# Side-chain preferences of a nanobody designed against an XRE family regulator

The target was a bacterial XRE family transcriptional regulator, possibly a single domain of it.

Target sequence: MSRELQNSPDILARAFGDVLRSVRKERGLSQEELGDESGYHRTYVSLLERGLKSPSLQTIFQLAHALNTPPSKLLADVEGVMREMTP

Starting nanobody, numbered sequentially along the chain: QVQLQESGGGLVQAGGSLRLSCAASGSTFSFLVMGWYRQAPGKEREQVAGILDSILAVYADSVKGRFTISRDNDTVYLQMNSLKPEDTAVYYCAAVRYDPGSPSGLKRYWGQGTQVTVSS

Computed backbone of the complex, before any changes:
Amino acid sequence: MSRELQNSPDILARAFGDVLRSVRKERGLSQEELGDESGYHRTYVSLLERGLKSPSLQTIFQLAHALNTPPSKLLADVEGVMREMTP
Amino acid sequence: QVQLQESGGGLVQAGGSLRLSCAASGSTFSFLVMGWYRQAPGKEREQVAGILDSILAVYADSVKGRFTISRDNDTVYLQMNSLKPEDTAVYYCAAVRYDPGSPSGLKRYWGQGTQVTVSS
Repeated sequence: MSRELQNSPDILARAFGDVLRSVRKERGLSQEELGDESGYHRTYVSLLERGLKSPSLQTIFQLAHALNTPPSKLLADVEGVMREMTP
Repeated sequence: QVQLQESGGGLVQAGGSLRLSCAASGSTFSFLVMGWYRQAPGKEREQVAGILDSILAVYADSVKGRFTISRDNDTVYLQMNSLKPEDTAVYYCAAVRYDPGSPSGLKRYWGQGTQVTVSS
């Protein structure tokens, strides 16, 4: 099987955004509530969920804390999405 | 419970075209990735194409330029052009959702498959 590493910034940012939105919704939080709990404005949360911004490591930890989930789990979920995008 | 229903398979002459469709139902959450796999006799199932967010598509090298994946909500399509006998296989729809209970955080669902046969 041909494996090309599909870790382009577009795909990775969208995968992170999709996972973030999924975890946020599973917790029953609005974008505004996640922003309030993580220290970010809801607009930034929206940009992240749409894959239009890439988060820093600090941002990933703050969001995971606000979601009451380990940052390692959040990133493992992102890796799972990336694997589904690697024919 | 999630169900995937493929349609559009059949017999076609080499050089011809087919369009596969797959509708997913039974999920309260959106699917993250949808895609198409195929399995020829005696071979392992392989990914043909995948689509994230209805925008970002990836393809196996063997089908690039000939196949196009697209998606509208929970329905995914595969337009197959310039078909070759080597494309003969059972084609399976796949859909992937967030699943917090699994080790990978994801669960993949499969359709029943639709036969595509490309004759010389």

All structures and mutational effects were computed predictions rather than measurements.

(1) The nanobody variant V33->D/G50->Q scored far below the starting sequence, which remained the working design. V33 in CDR1 had rested against target E84 and M85, while G50 in CDR2 grazed M85. The variant could not be placed reliably, but an acid beside E84 and added bulk beside M85 were both plausible liabilities.

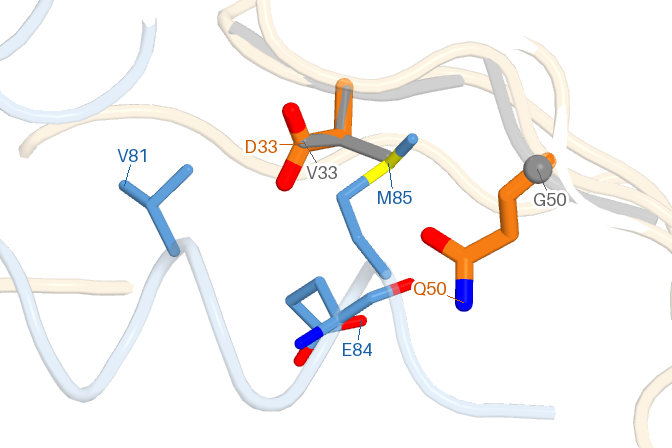
V33->D/G50->Q overlaid on the earlier pose near target V81, E84 and M85, with old side chains gray, new ones orange and target residues blue. Only one of the repeated predictions is pictured each time, with dashes for its possible hydrogen bonds; the discussion ignores those that don't recur across predictions.

(2) I51->S/D53->L ranked lower and was discarded. Position 51 stayed at the margin of target M85. Leucine at 53 gave up a salt bridge to target R14, while removing an acid near target D18 and forming a backbone hydrogen bond to it. The lost ion pair may have outweighed that relief, although the serine could also have contributed.

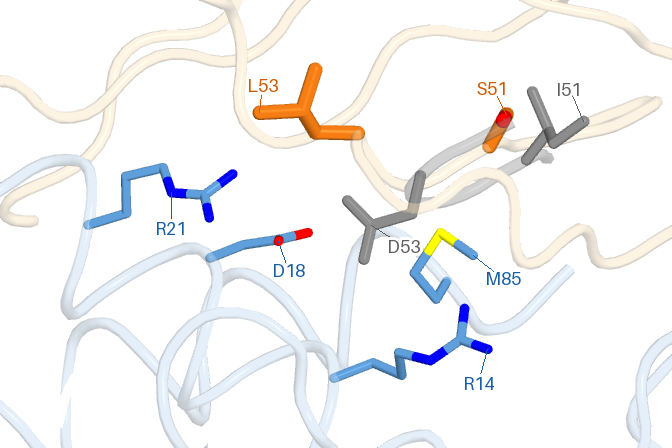
I51->S/D53->L with target R14, D18, R21 and M85.

(3) L56->Y/V58->F/S104->Y was predicted to be tolerated, without gain, and was not retained. Y56 added target D10 to the existing contacts with I11 and R14, and F58 spread from target M85 and P87 onto E84 and T86. Y104 remained peripheral. There was apparently room for aromatic rings, but broader contact did not improve the design.

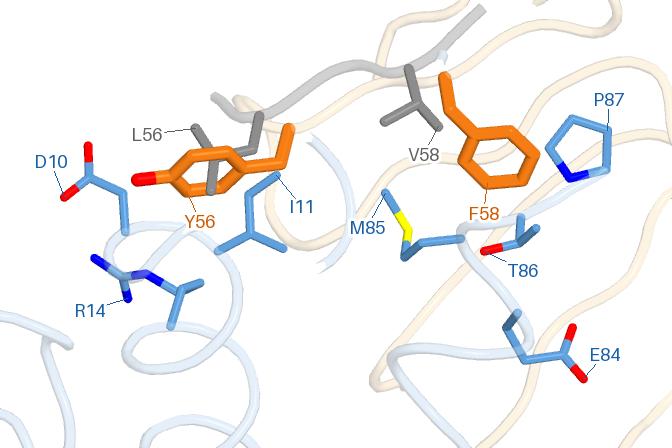
L56->Y/V58->F with target D10, I11, R14 and E84 to P87.

(4) V58->L/Y98->F/L106->F was computed to be strongly unfavorable. In CDR3, Y98 had lain against target S22, V23 and E26, and L106 against G80 and V81. No dependable pose emerged. Since position 58 had accepted a larger residue, the missing tyrosine hydroxyl or crowding at 106 seemed likelier causes, though neither was isolated.

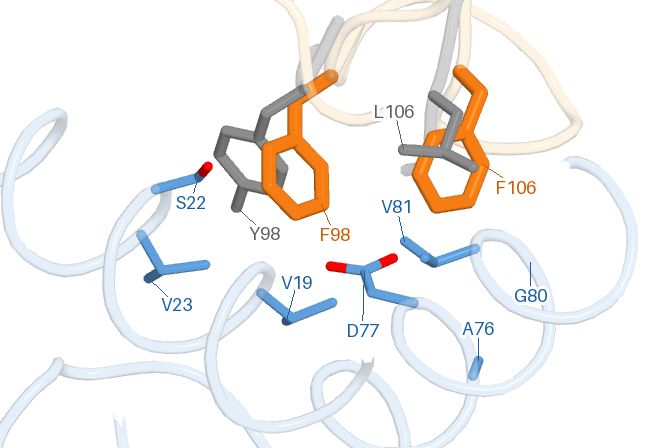
Y98->F/L106->F with target S22, V23, G80 and V81.

(5) S102->K/S104->D scored above the starting sequence and became the working design. Both CDR3 serines had made only glancing contact. D104 now formed a salt bridge with target R83, while K102 and the unchanged G105 made backbone hydrogen bonds to target K73 and D77, respectively. Together, these bonds probably anchored the loop better.

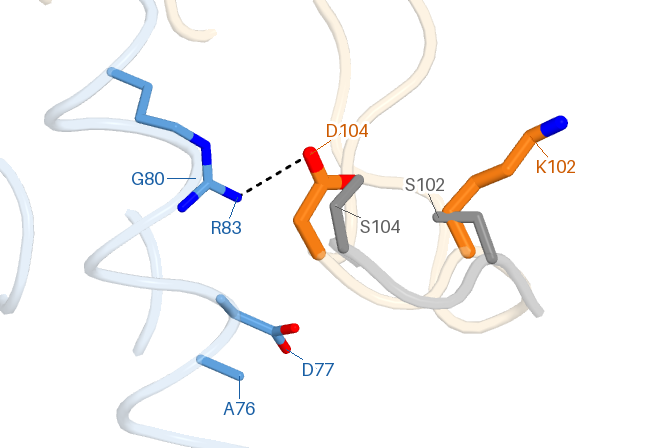
S102->K/S104->D with target A76, D77, G80 and R83.

(6) L52->Y/I55->L/Y98->R ranked far lower than the new working design. Y52 kept contact with target M85 but left R14 and A15, and L55 made no stable contact. R98 paired with target E26 and D77, yet also approached the positive R27 and K73. The salt bridges of binder D53 and D104 disappeared, suggesting that the new ion pairs came at the expense of the wider interface.

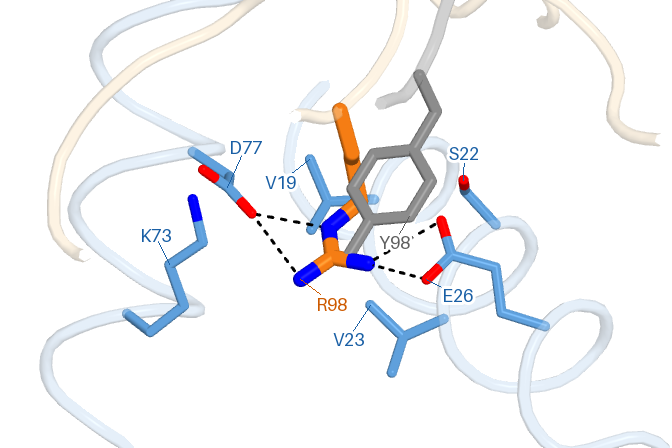
Y98->R with target V23, E26, K73 and D77.

(7) L52->V/G105->E was predicted to be severely damaging. The shorter V52 touched target D18 and M85 but lost R14 and A15, and E105 lacked the backbone hydrogen bond to target D77. The binder shifted, and its K102 released target K73. Poorer filling at 52 or loss of glycine's flexibility could have been responsible.

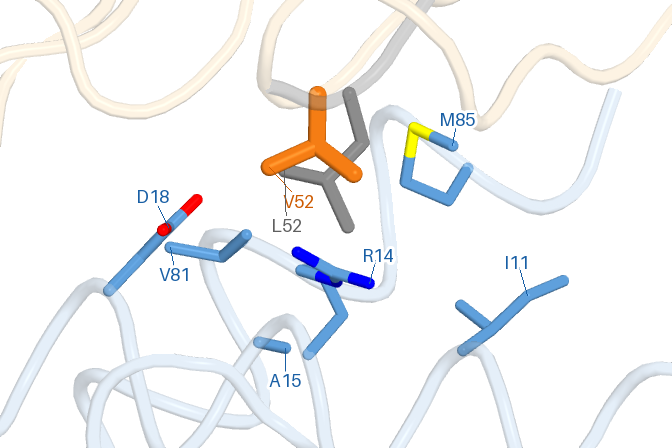
L52->V with target R14, A15, D18 and M85.

(8) V33->A/G50->A/L52->M scored level with the working design and was not adopted. A33 largely withdrew from target E84 and M85, whereas A50 settled against M85. M52 preserved leucine's contacts with target R14, A15 and M85 and added D18. Small packing gains may have offset the loss at 33.

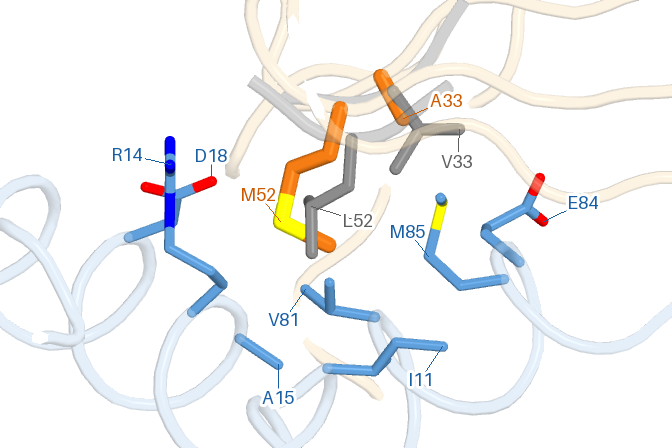
V33->A/L52->M with target R14, A15, D18, E84 and M85.

(9) With V33->P/L56->A/V58->W, the design ranked far lower. Its binding geometry was too uncertain to interpret. Proline might have distorted the strand facing target E84 and M85, alanine would have offered less cover to target D10, I11 and R14, and tryptophan might have exceeded the space that accepted phenylalanine.

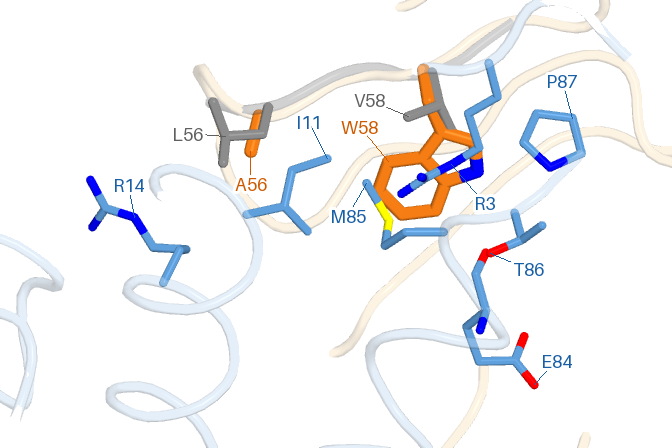
L56->A/V58->W overlaid on the earlier pose near target I11, R14, M85 and P87.

(10) L52->F/P100->H/P103->F was computed to be highly unfavorable and yielded no trustworthy pose. P100 had contacted target E26, and P103 had skirted K73, A76 and D77. Removing both prolines may have loosened CDR3. Alternatively, as variant 6 also suggested, a ring at 52 may have fitted poorly among target R14, A15 and M85.

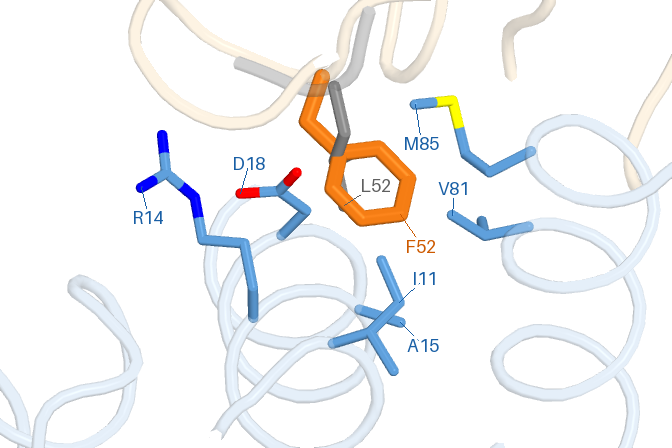
L52->F with target R14, A15, V81 and M85.

(11) L52->M/D53->R/D104->T was predicted to be advantageous and was carried forward. M52 retained the packing of leucine. The charge reversal at 53 exchanged a salt bridge to target R14 for one to D18, turning a likely repulsion into an attraction, although R53 also lay against the positive target R21. T104 traded the bridge to target R83 for packing on A76. Elsewhere, binder L32 gained target D18, V19 and V81, while G105 lost its bond to D77. Better charge matching was a plausible explanation, but no single mutation could be credited.

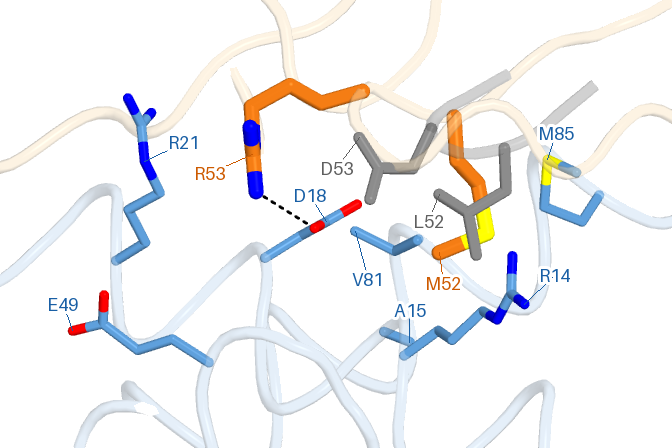
L52->M/D53->R with target R14, A15, D18, R21 and M85.

(12) Y98->G/G105->H scored below the working design. Removing the tyrosine ring abolished packing against target V23, E26 and K73, and H105 lost the backbone hydrogen bond that G105 had by then formed with K73. Neither replacement engaged the target consistently, which probably weakened the contribution of CDR3.

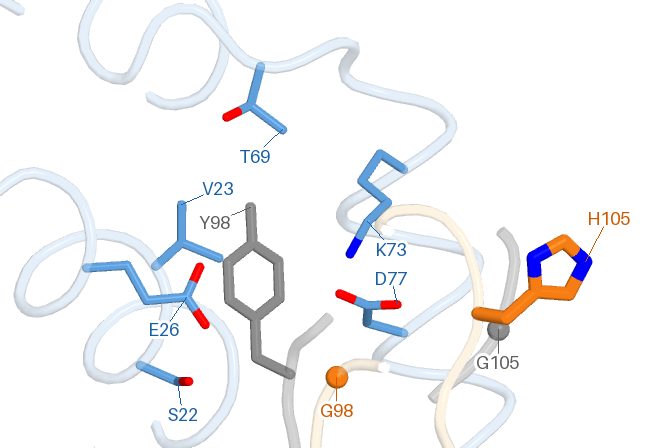
Y98->G/G105->H with target V23, E26, K73 and D77.

(13) A57->L/R108->V was predicted to be very damaging. Position 57 only brushed target M85 with either side chain, whereas valine at 108 eliminated the salt bridge to target E84. That lost pairing was the most evident explanation, although an effect of L57 on CDR2 could not be excluded.

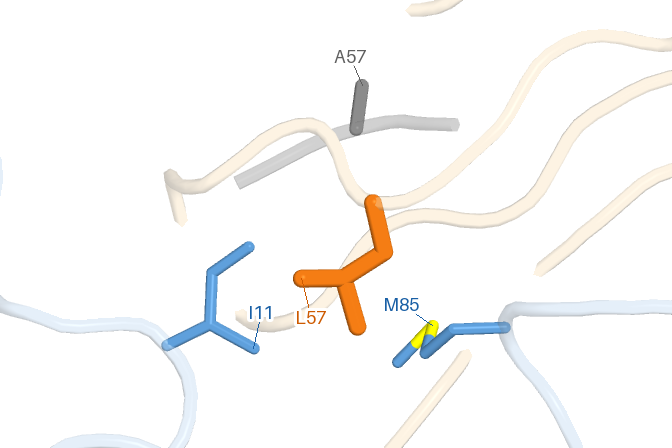
A57->L near target I11 and M85, with the old binder overlaid on the new pose.

(14) G50->N/P100->Q was computed to be roughly neutral, leaving the working design unchanged. N50 hydrogen-bonded to the backbone of target E84, and Q100 exchanged packing on target E26 for packing and a hydrogen bond with R27. Binder V33 lost target V81, and framework Q47 lost its packing on P87, perhaps cancelling the polar gains.

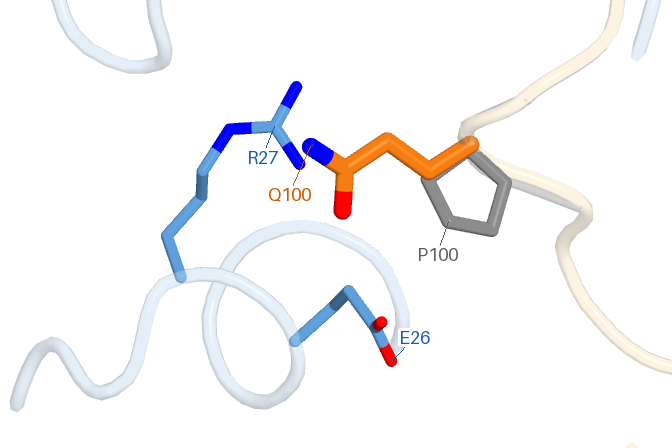
P100->Q with target E26 and R27.

(15) L32->F/L56->I/D99->E ranked lower. F32 extended its contacts to target S22, and I56 reached target R14 as well as I11. However, E99 lost the backbone hydrogen bond to target K73, binder S54 lost another to R14, and V33 and R53 shed some packing. The added contacts apparently did not compensate.

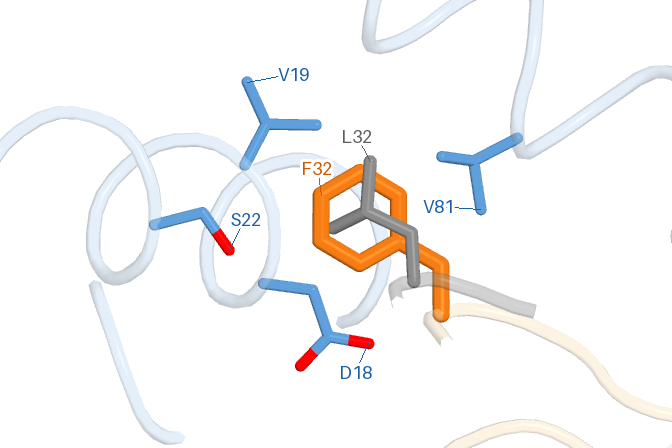
L32->F with target D18, V19, S22 and V81.

(16) F29->D/L56->I was computed to be favorable and became the working design. F29 in CDR1 had scarcely reached target E26, whereas D29 formed a salt bridge with target R21, possibly easing the repulsion between that residue and binder R53. I56 again covered target I11 and R14, and binder M52 gained I11. Because I56 had also appeared in the lower-ranking variant 15, its own contribution remained uncertain.

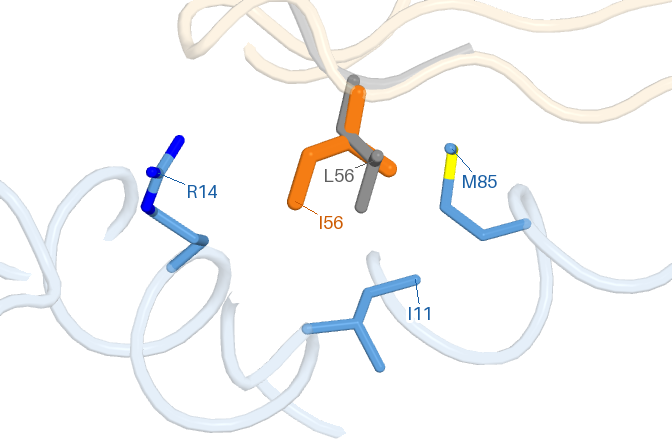
L56->I with target I11, R14 and M85.

(17) S54->V/P103->G scored below the working design. S54 had made backbone hydrogen bonds to target R14 and D18 and a further hydrogen bond to D18. Valine, which lacks a hydroxyl, offered only packing against target R14 and R50. Position 103 stayed marginal to target K73, so the lost polar network was the likelier cause, though glycine may also have relaxed the loop.

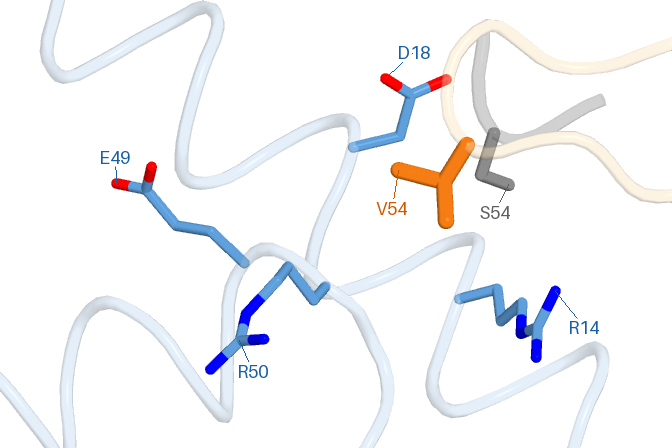
S54->V with target R14, D18, E49 and R50.

(18) R53->S/K102->S ranked far lower. S53 touched target R14 and made a hydrogen bond to D18 in place of the salt bridge, while S102 lost the backbone bond to target K73. The bridge between binder D29 and target R21 also vanished, suggesting that the disruption extended across all three CDRs.

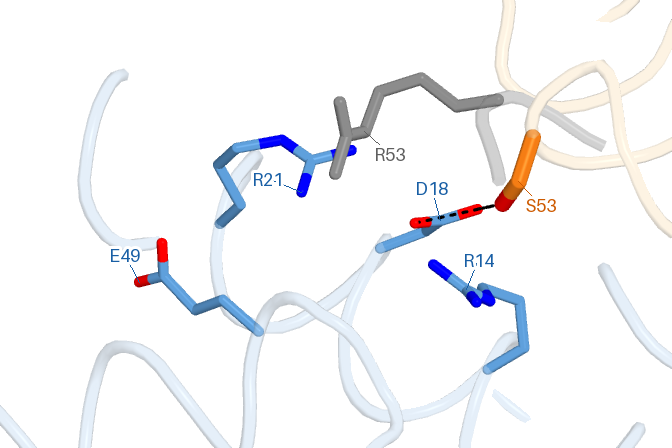
R53->S with target R14, D18, R21 and E49.

The best design was variant 16, which ranked far higher than the starting nanobody and had a confidently predicted interface. It combined the changes retained from variants 5, 11 and 16, amounting to F29->D/L52->M/D53->R/L56->I/S102->K/S104->T.

Final sequence: QVQLQESGGGLVQAGGSLRLSCAASGSTDSFLVMGWYRQAPGKEREQVAGIMRSIIAVYADSVKGRFTISRDNDTVYLQMNSLKPEDTAVYYCAAVRYDPGKPTGLKRYWGQGTQVTVSS

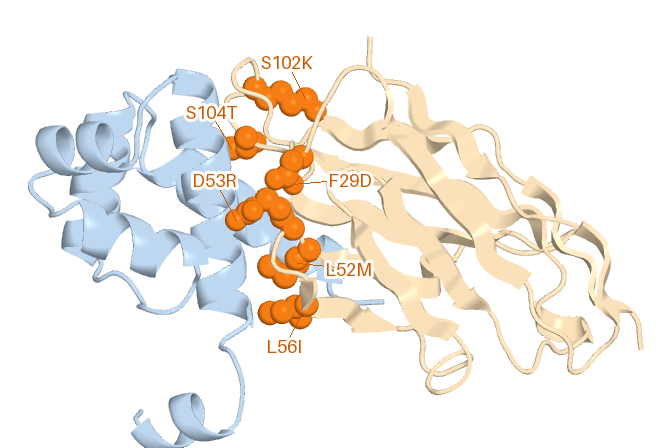
The final complex, with the target pale blue, the binder pale orange and side chains that differ from the start as orange spheres.

Overall, the predictions favored a nonpolar center bordered by matched charges. Binder L32, V33, M52, I56, V58 and L106 covered a target surface that included I11, A15, V19, V81 and M85, with leucine or methionine preferred at 52. Around it, the favored arrangement placed an acid at 29 against target R21, arginine at 53 and serine at 54 against D18, and arginine at 108 against E84, which framework Y37 and Q47 also hydrogen-bonded. In CDR3, it kept tyrosine at 98 over target V23 and E26, and backbone bonds from D99 and K102 to target K73. With the caveat that mutations were always tested in groups, the predictions argued against aromatic residues or valine at 52, aspartate or proline at 33, replacement of Y98 or G105, and loss of the polar partners of target D18 and E84.